# Designing a nanobody against an HPt domain-containing protein

The target is an HPt domain-containing protein from Ferruginibacter.

Target sequence: MYEAPITIDLSYLYSLTGGDKTFEHMLLTSTVMEVDIMVSGLKAAWESEEPAGIRKYAHSLVSVSAIAGMQQVEGWSRIIDQDFADGKFHPELTELVDNIIASWPAAKSQLEAVIADATSEAGISD

Starting nanobody, numbered sequentially along its chain: QVQLVESGGGLVQPGRSLRLSCAASGYTFRPVFMAWYRQAPGKQRELVASIVLSGDTNYADSVKGRFTISRDNGKNTVYLQMNSLKPEDTAVYYCNVDGQDYWGQGTQVTVSS

Here is the predicted structure of the unmutated complex.
Amino acid sequence: MYEAPITIDLSYLYSLTGGDKTFEHMLLTSTVMEVDIMVSGLKAAWESEEPAGIRKYAHSLVSVSAIAGMQQVEGWSRIIDQDFADGKFHPELTELVDNIIASWPAAKSQLEAVIADATSEAGISD
Amino acid sequence: QVQLVESGGGLVQPGRSLRLSCAASGYTFRPVFMAWYRQAPGKQRELVASIVLSGDTNYADSVKGRFTISRDNGKNTVYLQMNSLKPEDTAVYYCNVDGQDYWGQGTQVTVSS
């Protein structure tokens, strides 16, 4: 298990929300949900050796990773989306796919901590 | 390539309604969020309303209760229903999807007697 923390830089997300804490909370929460779906989809497509699915989820991960501040995941996803678009299964992508999948649990935990802080600042009640 | 086309603006009297729409094309997957911003002359562009894929919405305080954002995920289209319009709502309205750094020409809304 890789223990080094994933670097998350939310400056882009904050530029979108313009300091609106309610929007920040809503956007972070929705983005975390969408990354969960995309990573699960990528994993399933990879295990099934489905080139179209692999590219589909990598493509979607480019934008949601940028919003979530995961520049490493954005970069790995962009390579899969753009550089391997020939409709064939590419086993040499194993490291990129594994990096995306393996990095998400720690990144998710970091984002959930940010969401918890935003909930306190925004005054959102249960 | 993603393209954004805003429409539905116009000149209306105070108290009247307008419905804006914005179609996003060139997107192969549904946007995580869609939003409306507006910019009045001499002012910075400000967030008006946003909606995420789950349907959750957010509004600027100045428009709460008067404006309603909605989206049609089948068409990648976002709408802004603007009721009880006031002169201070006068601005060019722009849509945005997933925070992409490209903007259409916008649609002018003018609220005046």

All structures and outcomes here are computed rather than measured, with each design judged by scoring the interface of its predicted complex.

1. What does Y27Q, in the binder's CDR1 loop, do? It is predicted to be harmless but no help, so the starting design remains the running best. Binder Tyr27 only grazes target Ser63, and glutamine only grazes target His59, suggesting that the ring has little to lose in this pose. Binder Phe29 also stops resting on target Ser60, at no evident cost.

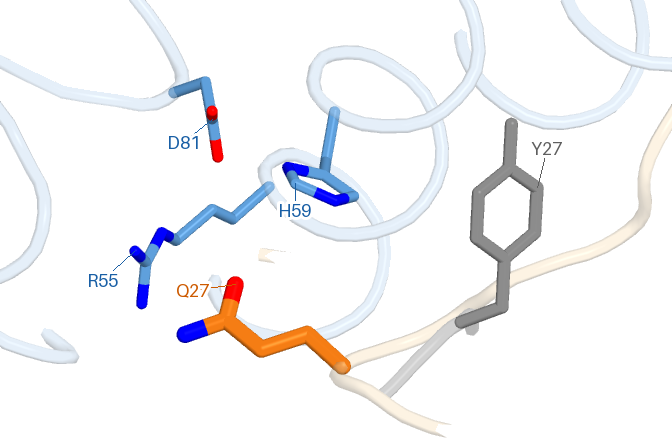
Y27Q near target Arg55, His59 and Asp81, with the old binder laid onto the new pose, the old side chain gray, the new one orange and target residues blue. Here and below, any dashes link polar atoms that lie close in one sampled model; a bond that most other predictions lack is treated as absent in the text.

2. How does F29M/G99K, spanning CDR1 and CDR3, fare? This design is inferior by the score and is dropped. In the running best, binder Phe29 lies against target Met38, Lys56 and Ser60, while the backbone of binder Gly99 hydrogen-bonds to target Tyr12. The variant cannot be placed reliably, so its contacts are unknown, and either change could be responsible.

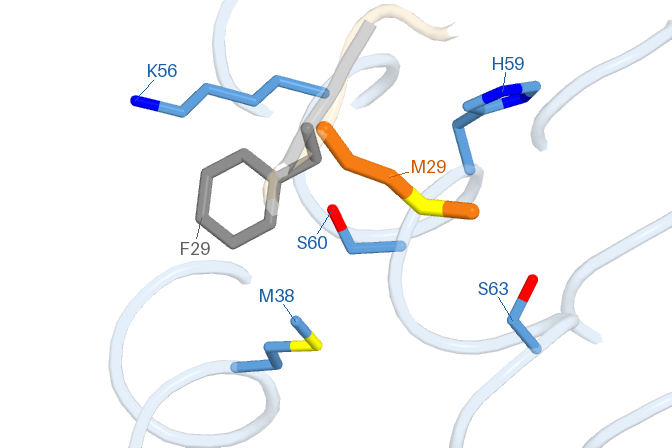
F29M beside target Met38, Lys56, His59, Ser60 and Ser63.

3. What happens when V52E puts a charge in CDR2? The change is predicted to be harmful, and valine stays. Binder Val52 sits against target Met26 and Ser30. No dependable pose emerges with glutamate, but a plausible reading is that a carboxylate, which prefers water, is poorly suited to this partly nonpolar patch.

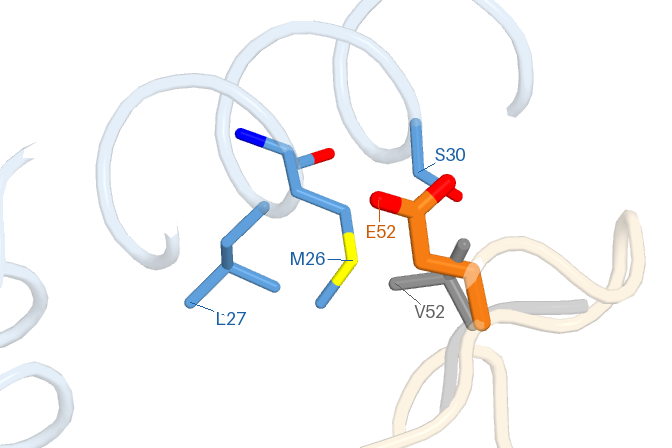
V52E laid onto the earlier design's pose, with target Met26, Leu27 and Ser30.

4. Does N58K/D98N, which makes CDR2 and CDR3 more positive, matter? By the score it is about level, and neither change is kept. Binder Asn58 hydrogen-bonds to target Asp20 and touches target Phe23 and Met26, while binder Asp98 meets target Ile67. The new pose is too uncertain to show whether lysine pairs with that aspartate, so the tie deserves caution.

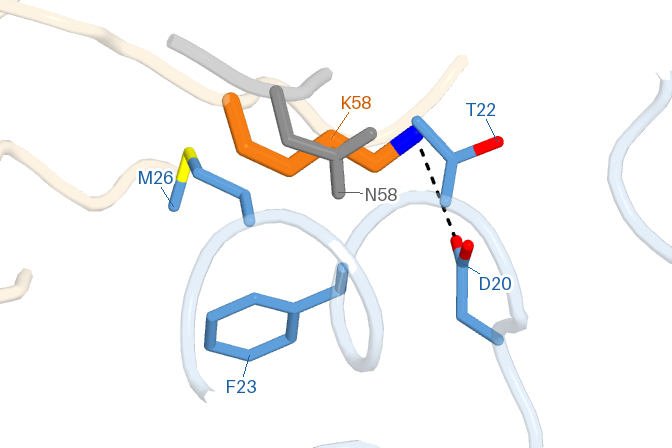
N58K with target Asp20, Thr22, Phe23 and Met26.

5. What about V32T/L53W, in CDR1 and CDR2? The pair is predicted to be neutral, leaving the running best in place. Binder Val32 contacts target Glu34 and Val64, whereas the similarly shaped threonine contacts target Ile67. Binder Leu53 merely brushes target Ser30 and Glu34, and the larger tryptophan settles against that glutamate. The contacts shift for no net gain.

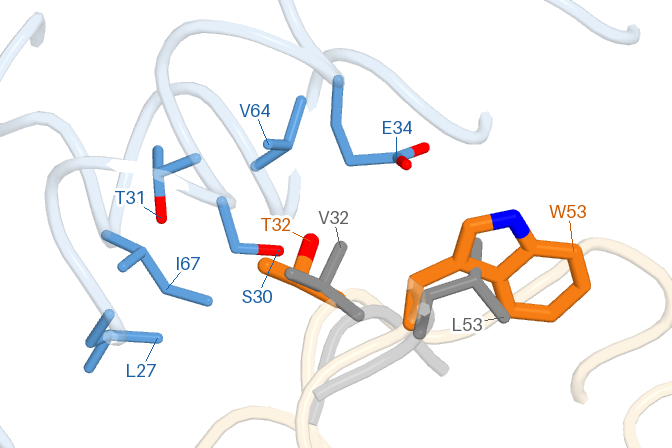
V32T/L53W among target Leu27, Ser30, Thr31, Glu34, Val64 and Ile67.

6. What comes of T28I, which removes a hydroxyl from CDR1? The design is far superior by the score and becomes the running best. Binder Thr28 hydrogen-bonds to target His59, yet isoleucine makes no consistent target contact. Instead, binder Tyr27 now lies against that histidine and forms a backbone hydrogen bond to it, and binder Phe29 trades packing against target Ser60 for a backbone hydrogen bond. The benefit therefore seems indirect, arising from how the loop sits.

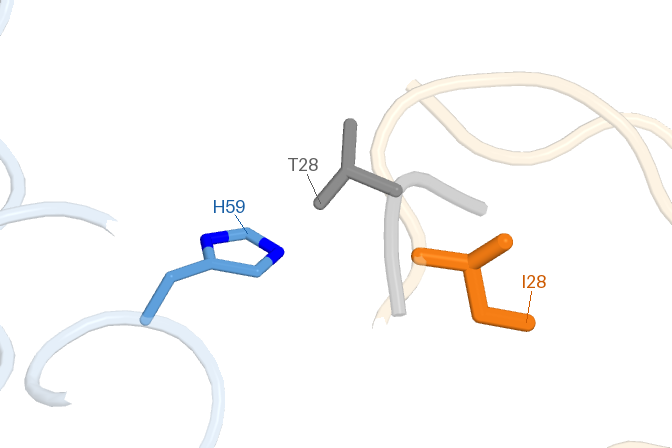
T28I next to target His59.

7. How does F33I/N58Y, taking a ring from CDR1 and adding one to CDR2, compare? It is predicted to be helpful, and both changes are carried forward. Binder Phe33 spans target Leu16, Phe23, Leu27 and Ile67, of which isoleucine keeps Phe23 and Leu27. Binder Tyr58 rests on target Asp20 and Phe23, without asparagine's hydrogen bond. Binder Val52 gains target Phe23 and Leu27, and binder Tyr27 bonds to the backbone of target Arg55, though binder Phe29 and Leu47 lose contacts. The hydrophobic surfaces may fit together better, but neither change can be credited alone.

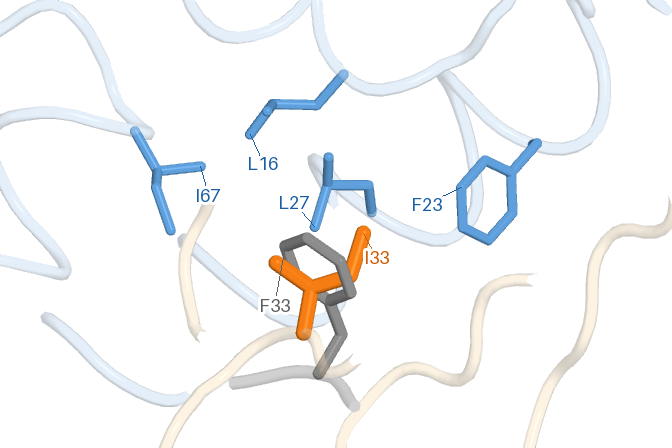
F33I facing target Leu16, Phe23, Leu27 and Ile67.

8. Does removing the new tyrosine's hydroxyl with Y58F make a difference? The score hardly moves, and tyrosine is retained. Phenylalanine keeps the contacts with target Asp20 and Phe23 and adds target Gly18, so the hydroxyl appears dispensable.

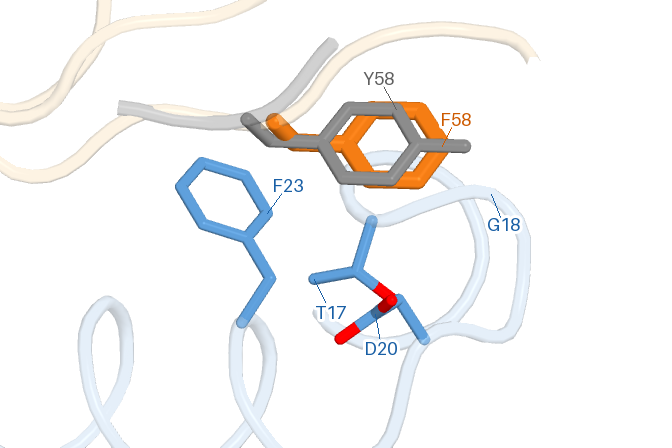
Y58F with target Thr17, Gly18, Asp20 and Phe23.

9. What if F29L/Y58K replaces rings in both CDR1 and CDR2? This is predicted to be harmless, though it does not displace the running best. Binder Leu29 keeps phenylalanine's contacts with target Met38 and Lys56 and adds target Tyr57 and Ser60. Binder Lys58 lies along target Asp20 and Phe23, its long carbon chain perhaps standing in for the ring. Binder Tyr27 loses its bond to the backbone of target Arg55, so gains and losses may cancel.

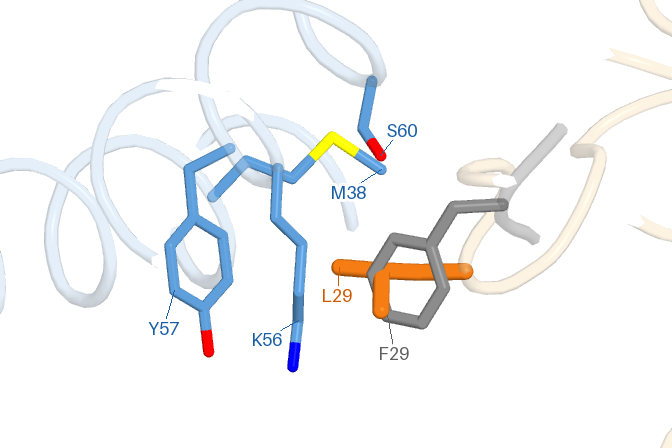
F29L beside target Met38, Lys56, Tyr57 and Ser60.

10. What is the effect of G99D in CDR3? It is predicted to be very harmful and is discarded. Binder Gly99 makes a backbone hydrogen bond to target Tyr12, a residue that aspartate scarcely reaches. Glycine permits close approaches and backbone angles that other residues resist, and the loop may need that freedom here. The added charge could also contribute.

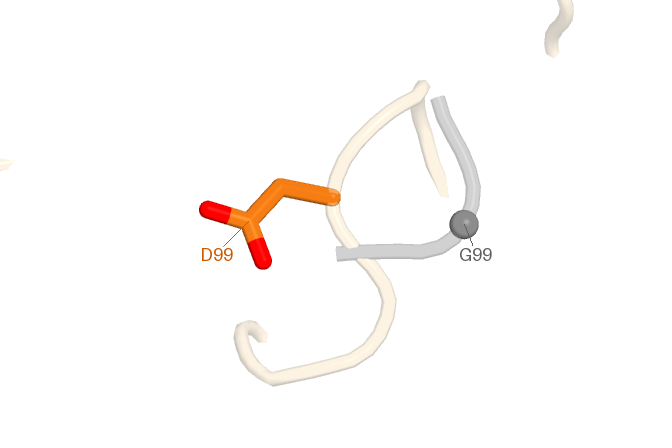
G99D with the old binder laid onto the new pose and no target residue near enough to draw.

11. Where does S50M/L53H, both in CDR2, land? It is inferior to the running best by the score and is set aside. Like the residues they replace, binder Met50 meets target Phe23 and binder His53 meets target Glu34. However, binder Ile33 and Val52 both lose target Phe23, while CDR1 gains some other contacts and loses its bond to target Arg55. Methionine may crowd its neighbors off that phenylalanine, although its effect is not isolated.

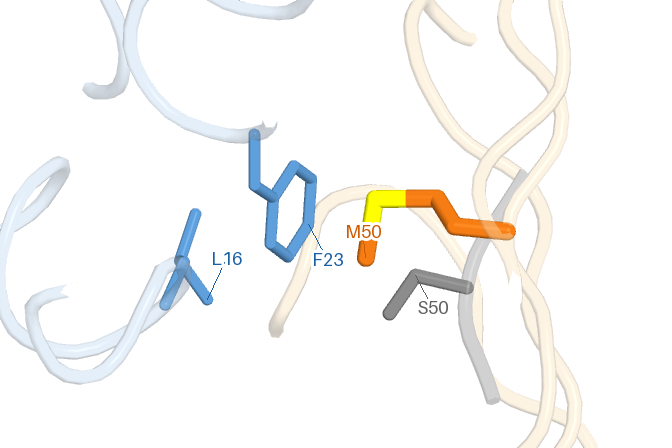
S50M near target Leu16 and Phe23.

12. How does I33F/D56S do, restoring a CDR1 ring and removing a CDR2 charge? The combination is predicted to be harmful and is not kept. Binder Ser56 touches target Met26, as aspartate does. Compared with isoleucine, binder Phe33 gains target Leu16 and Ile67 but loses target Phe23, and binder Val52 shifts from target Phe23 and Leu27 to Met26. This partly reverses design 7, hinting that an aliphatic side chain suits binder position 33 better.

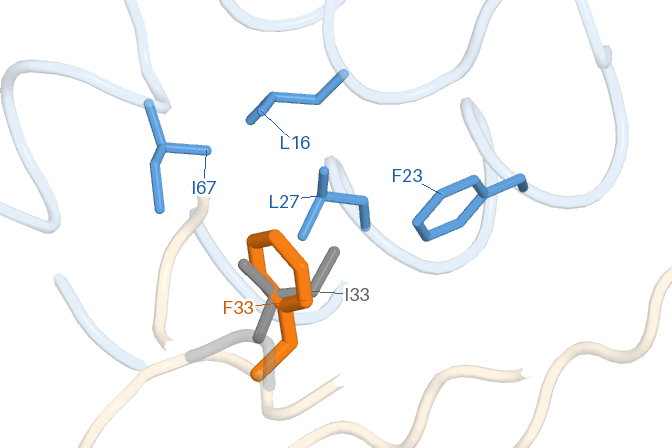
I33F with target Leu16, Phe23, Leu27 and Ile67.

13. What does D98H do to CDR3? By the score the result is inferior, so aspartate stays. In the running best, binder Asp98 makes a backbone hydrogen bond to target Tyr12 and nestles against target Ser63 and Ile67. Histidine exchanges all of this for contact with target Leu16, perhaps because its ring does not fit the same space. New contacts from binder Phe29 and Gln100 apparently fail to compensate.

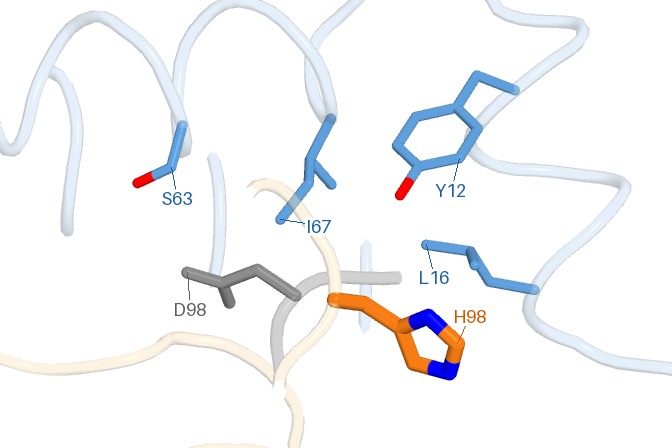
D98H among target Tyr12, Leu16, Ser63 and Ile67.

14. Does a longer nonpolar side chain in CDR2, V52M, alter things? It is predicted to be neutral, and valine remains. Methionine keeps valine's contacts with target Phe23 and Leu27 and extends to target Met26 and Ser30, while binder Leu53 loses target Glu34. Set beside V52E, this suggests that nonpolar character matters more here than extra reach.

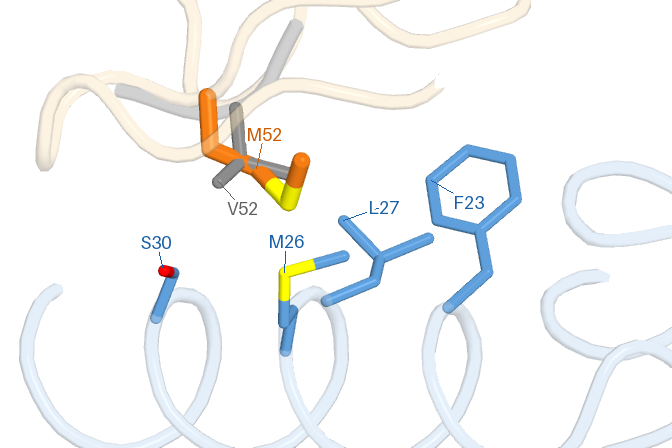
V52M against target Phe23, Met26, Leu27 and Ser30.

15. And T57M, further along CDR2? The design scores about the same as the running best and is not adopted. Threonine and methionine both only skim target Phe23, so the position probably lies too far out to matter much.

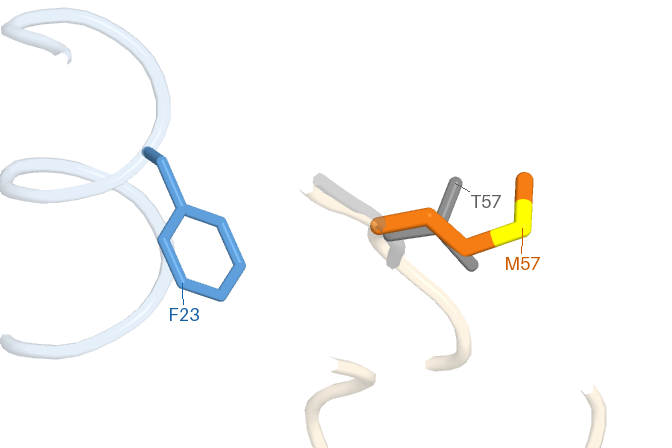
T57M and target Phe23.

16. What follows from F29S/I33L, both in CDR1? This design is superior by the score and takes over as the running best. Binder Ser29 gives up phenylalanine's contacts with target Met38 and Lys56 and sits against target Ser60. Binder Leu33, like isoleucine, covers target Phe23 and Leu27. Binder Val52 trades target Phe23 for Met26 and Ser30, binder Tyr58 gains target Met26, and binder Tyr27 loses its bond to the backbone of target Arg55. The interface may be seated a little differently, but the contacts do not reveal which change helps.

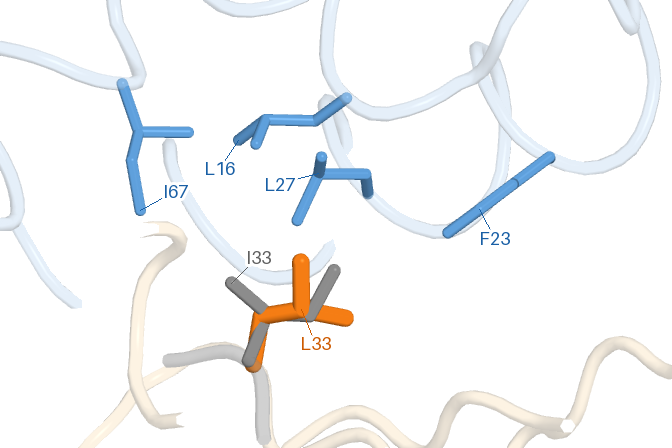
I33L facing target Leu16, Phe23, Leu27 and Ile67.

17. How does CDR2 take S50H/Y58K? The pair is predicted to be strongly harmful and is dropped. Binder His50 still touches target Phe23, and binder Lys58 forms a salt bridge with target Asp20 while losing tyrosine's contact with target Met26. Further away, binder Tyr27 loses its backbone hydrogen bond to target His59. Since Lys58 is tolerated in designs 4 and 9, bulk at binder position 50 is the likelier cause, in line with design 11.

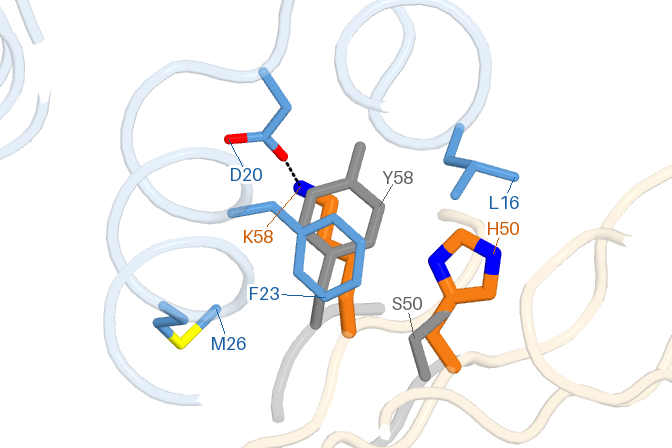
S50H/Y58K with target Leu16, Asp20, Phe23 and Met26.

18. What does Y27S/L33I do in CDR1? It is far inferior by the score, and the running best stands. By now binder Tyr27 lies against target Arg55, His59 and Asp81 and hydrogen-bonds with each, whereas serine just brushes the histidine. Binder Ile33 keeps target Phe23 and Leu27 and adds Leu16, but binder Val52 and Tyr58 lose target Met26. Losing the tyrosine probably matters most, though it is not isolated. Unlike in design 1, that ring now has a substantial role to lose.

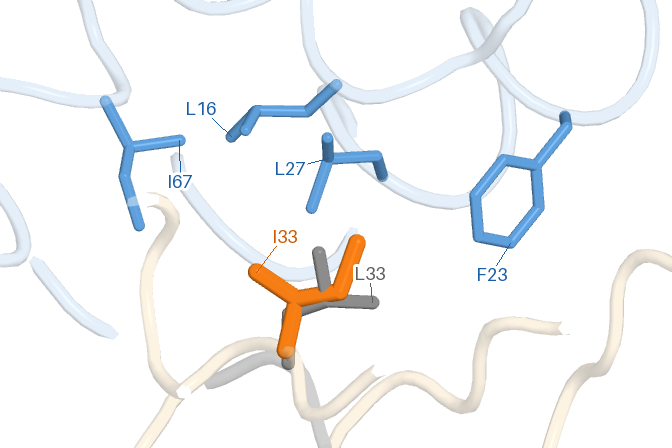
L33I beside target Leu16, Phe23, Leu27 and Ile67.

19. What happens when V52Y/G99M enlarges residues in CDR2 and CDR3? The predicted harm is large, and neither change is kept. Binder Val52 fits against target Met26, Leu27 and Ser30, and binder Gly99 bonds through its backbone to target Tyr12. The variant has no trustworthy pose to compare. Losing glycine could be enough, as design 10 suggests, but tyrosine may also be too large for its site.

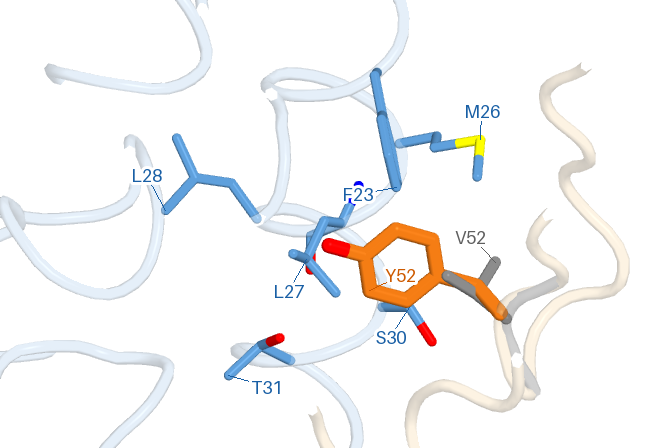
V52Y laid onto the earlier design's pose, with target Phe23, Met26, Leu27, Leu28, Ser30 and Thr31.

The overall best is design 16, which carries T28I/F29S/F33L/N58Y. It is far superior to the start by the score, and its interface is predicted with confidence.

Final sequence: QVQLVESGGGLVQPGRSLRLSCAASGYISRPVLMAWYRQAPGKQRELVASIVLSGDTYYADSVKGRFTISRDNGKNTVYLQMNSLKPEDTAVYYCNVDGQDYWGQGTQVTVSS

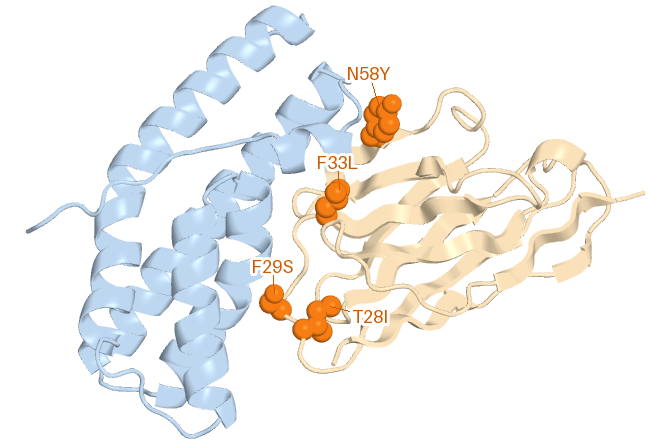
The final complex, with the target pale blue, the binder pale orange and side chains that differ from the start as orange spheres.

On this mostly helical site, the predictions favor a hydrophobic center flanked by hydrogen bonds. The center is target Phe23, Met26 and Leu27, covered by aliphatic side chains at binder positions 33 (leucine in the best design) and 52 (valine or methionine), with a small serine at 50. Tyrosine or phenylalanine at binder position 58 covers the edge by target Asp20. Binder Val32 and Leu53 meet target Glu34, which also forms a salt bridge with binder Arg30.

On one flank, the predictions favor binder Tyr27 against target Arg55, His59 and Asp81, with binder Ile28 apparently helping to position the loop. Binder position 29 needs no ring. On the other flank, they favor binder Asp98 and Gly99, whose backbones bond to target Tyr12, with the aspartate also meeting target Ser63 and Ile67.

In the binder, the predictions argue against replacing Gly99, or putting glutamate at 52 or histidine at 98. Less directly, because the evidence comes from paired changes, they disfavor bulk at 50, phenylalanine at 33 and shrinking Tyr27 once it is engaged.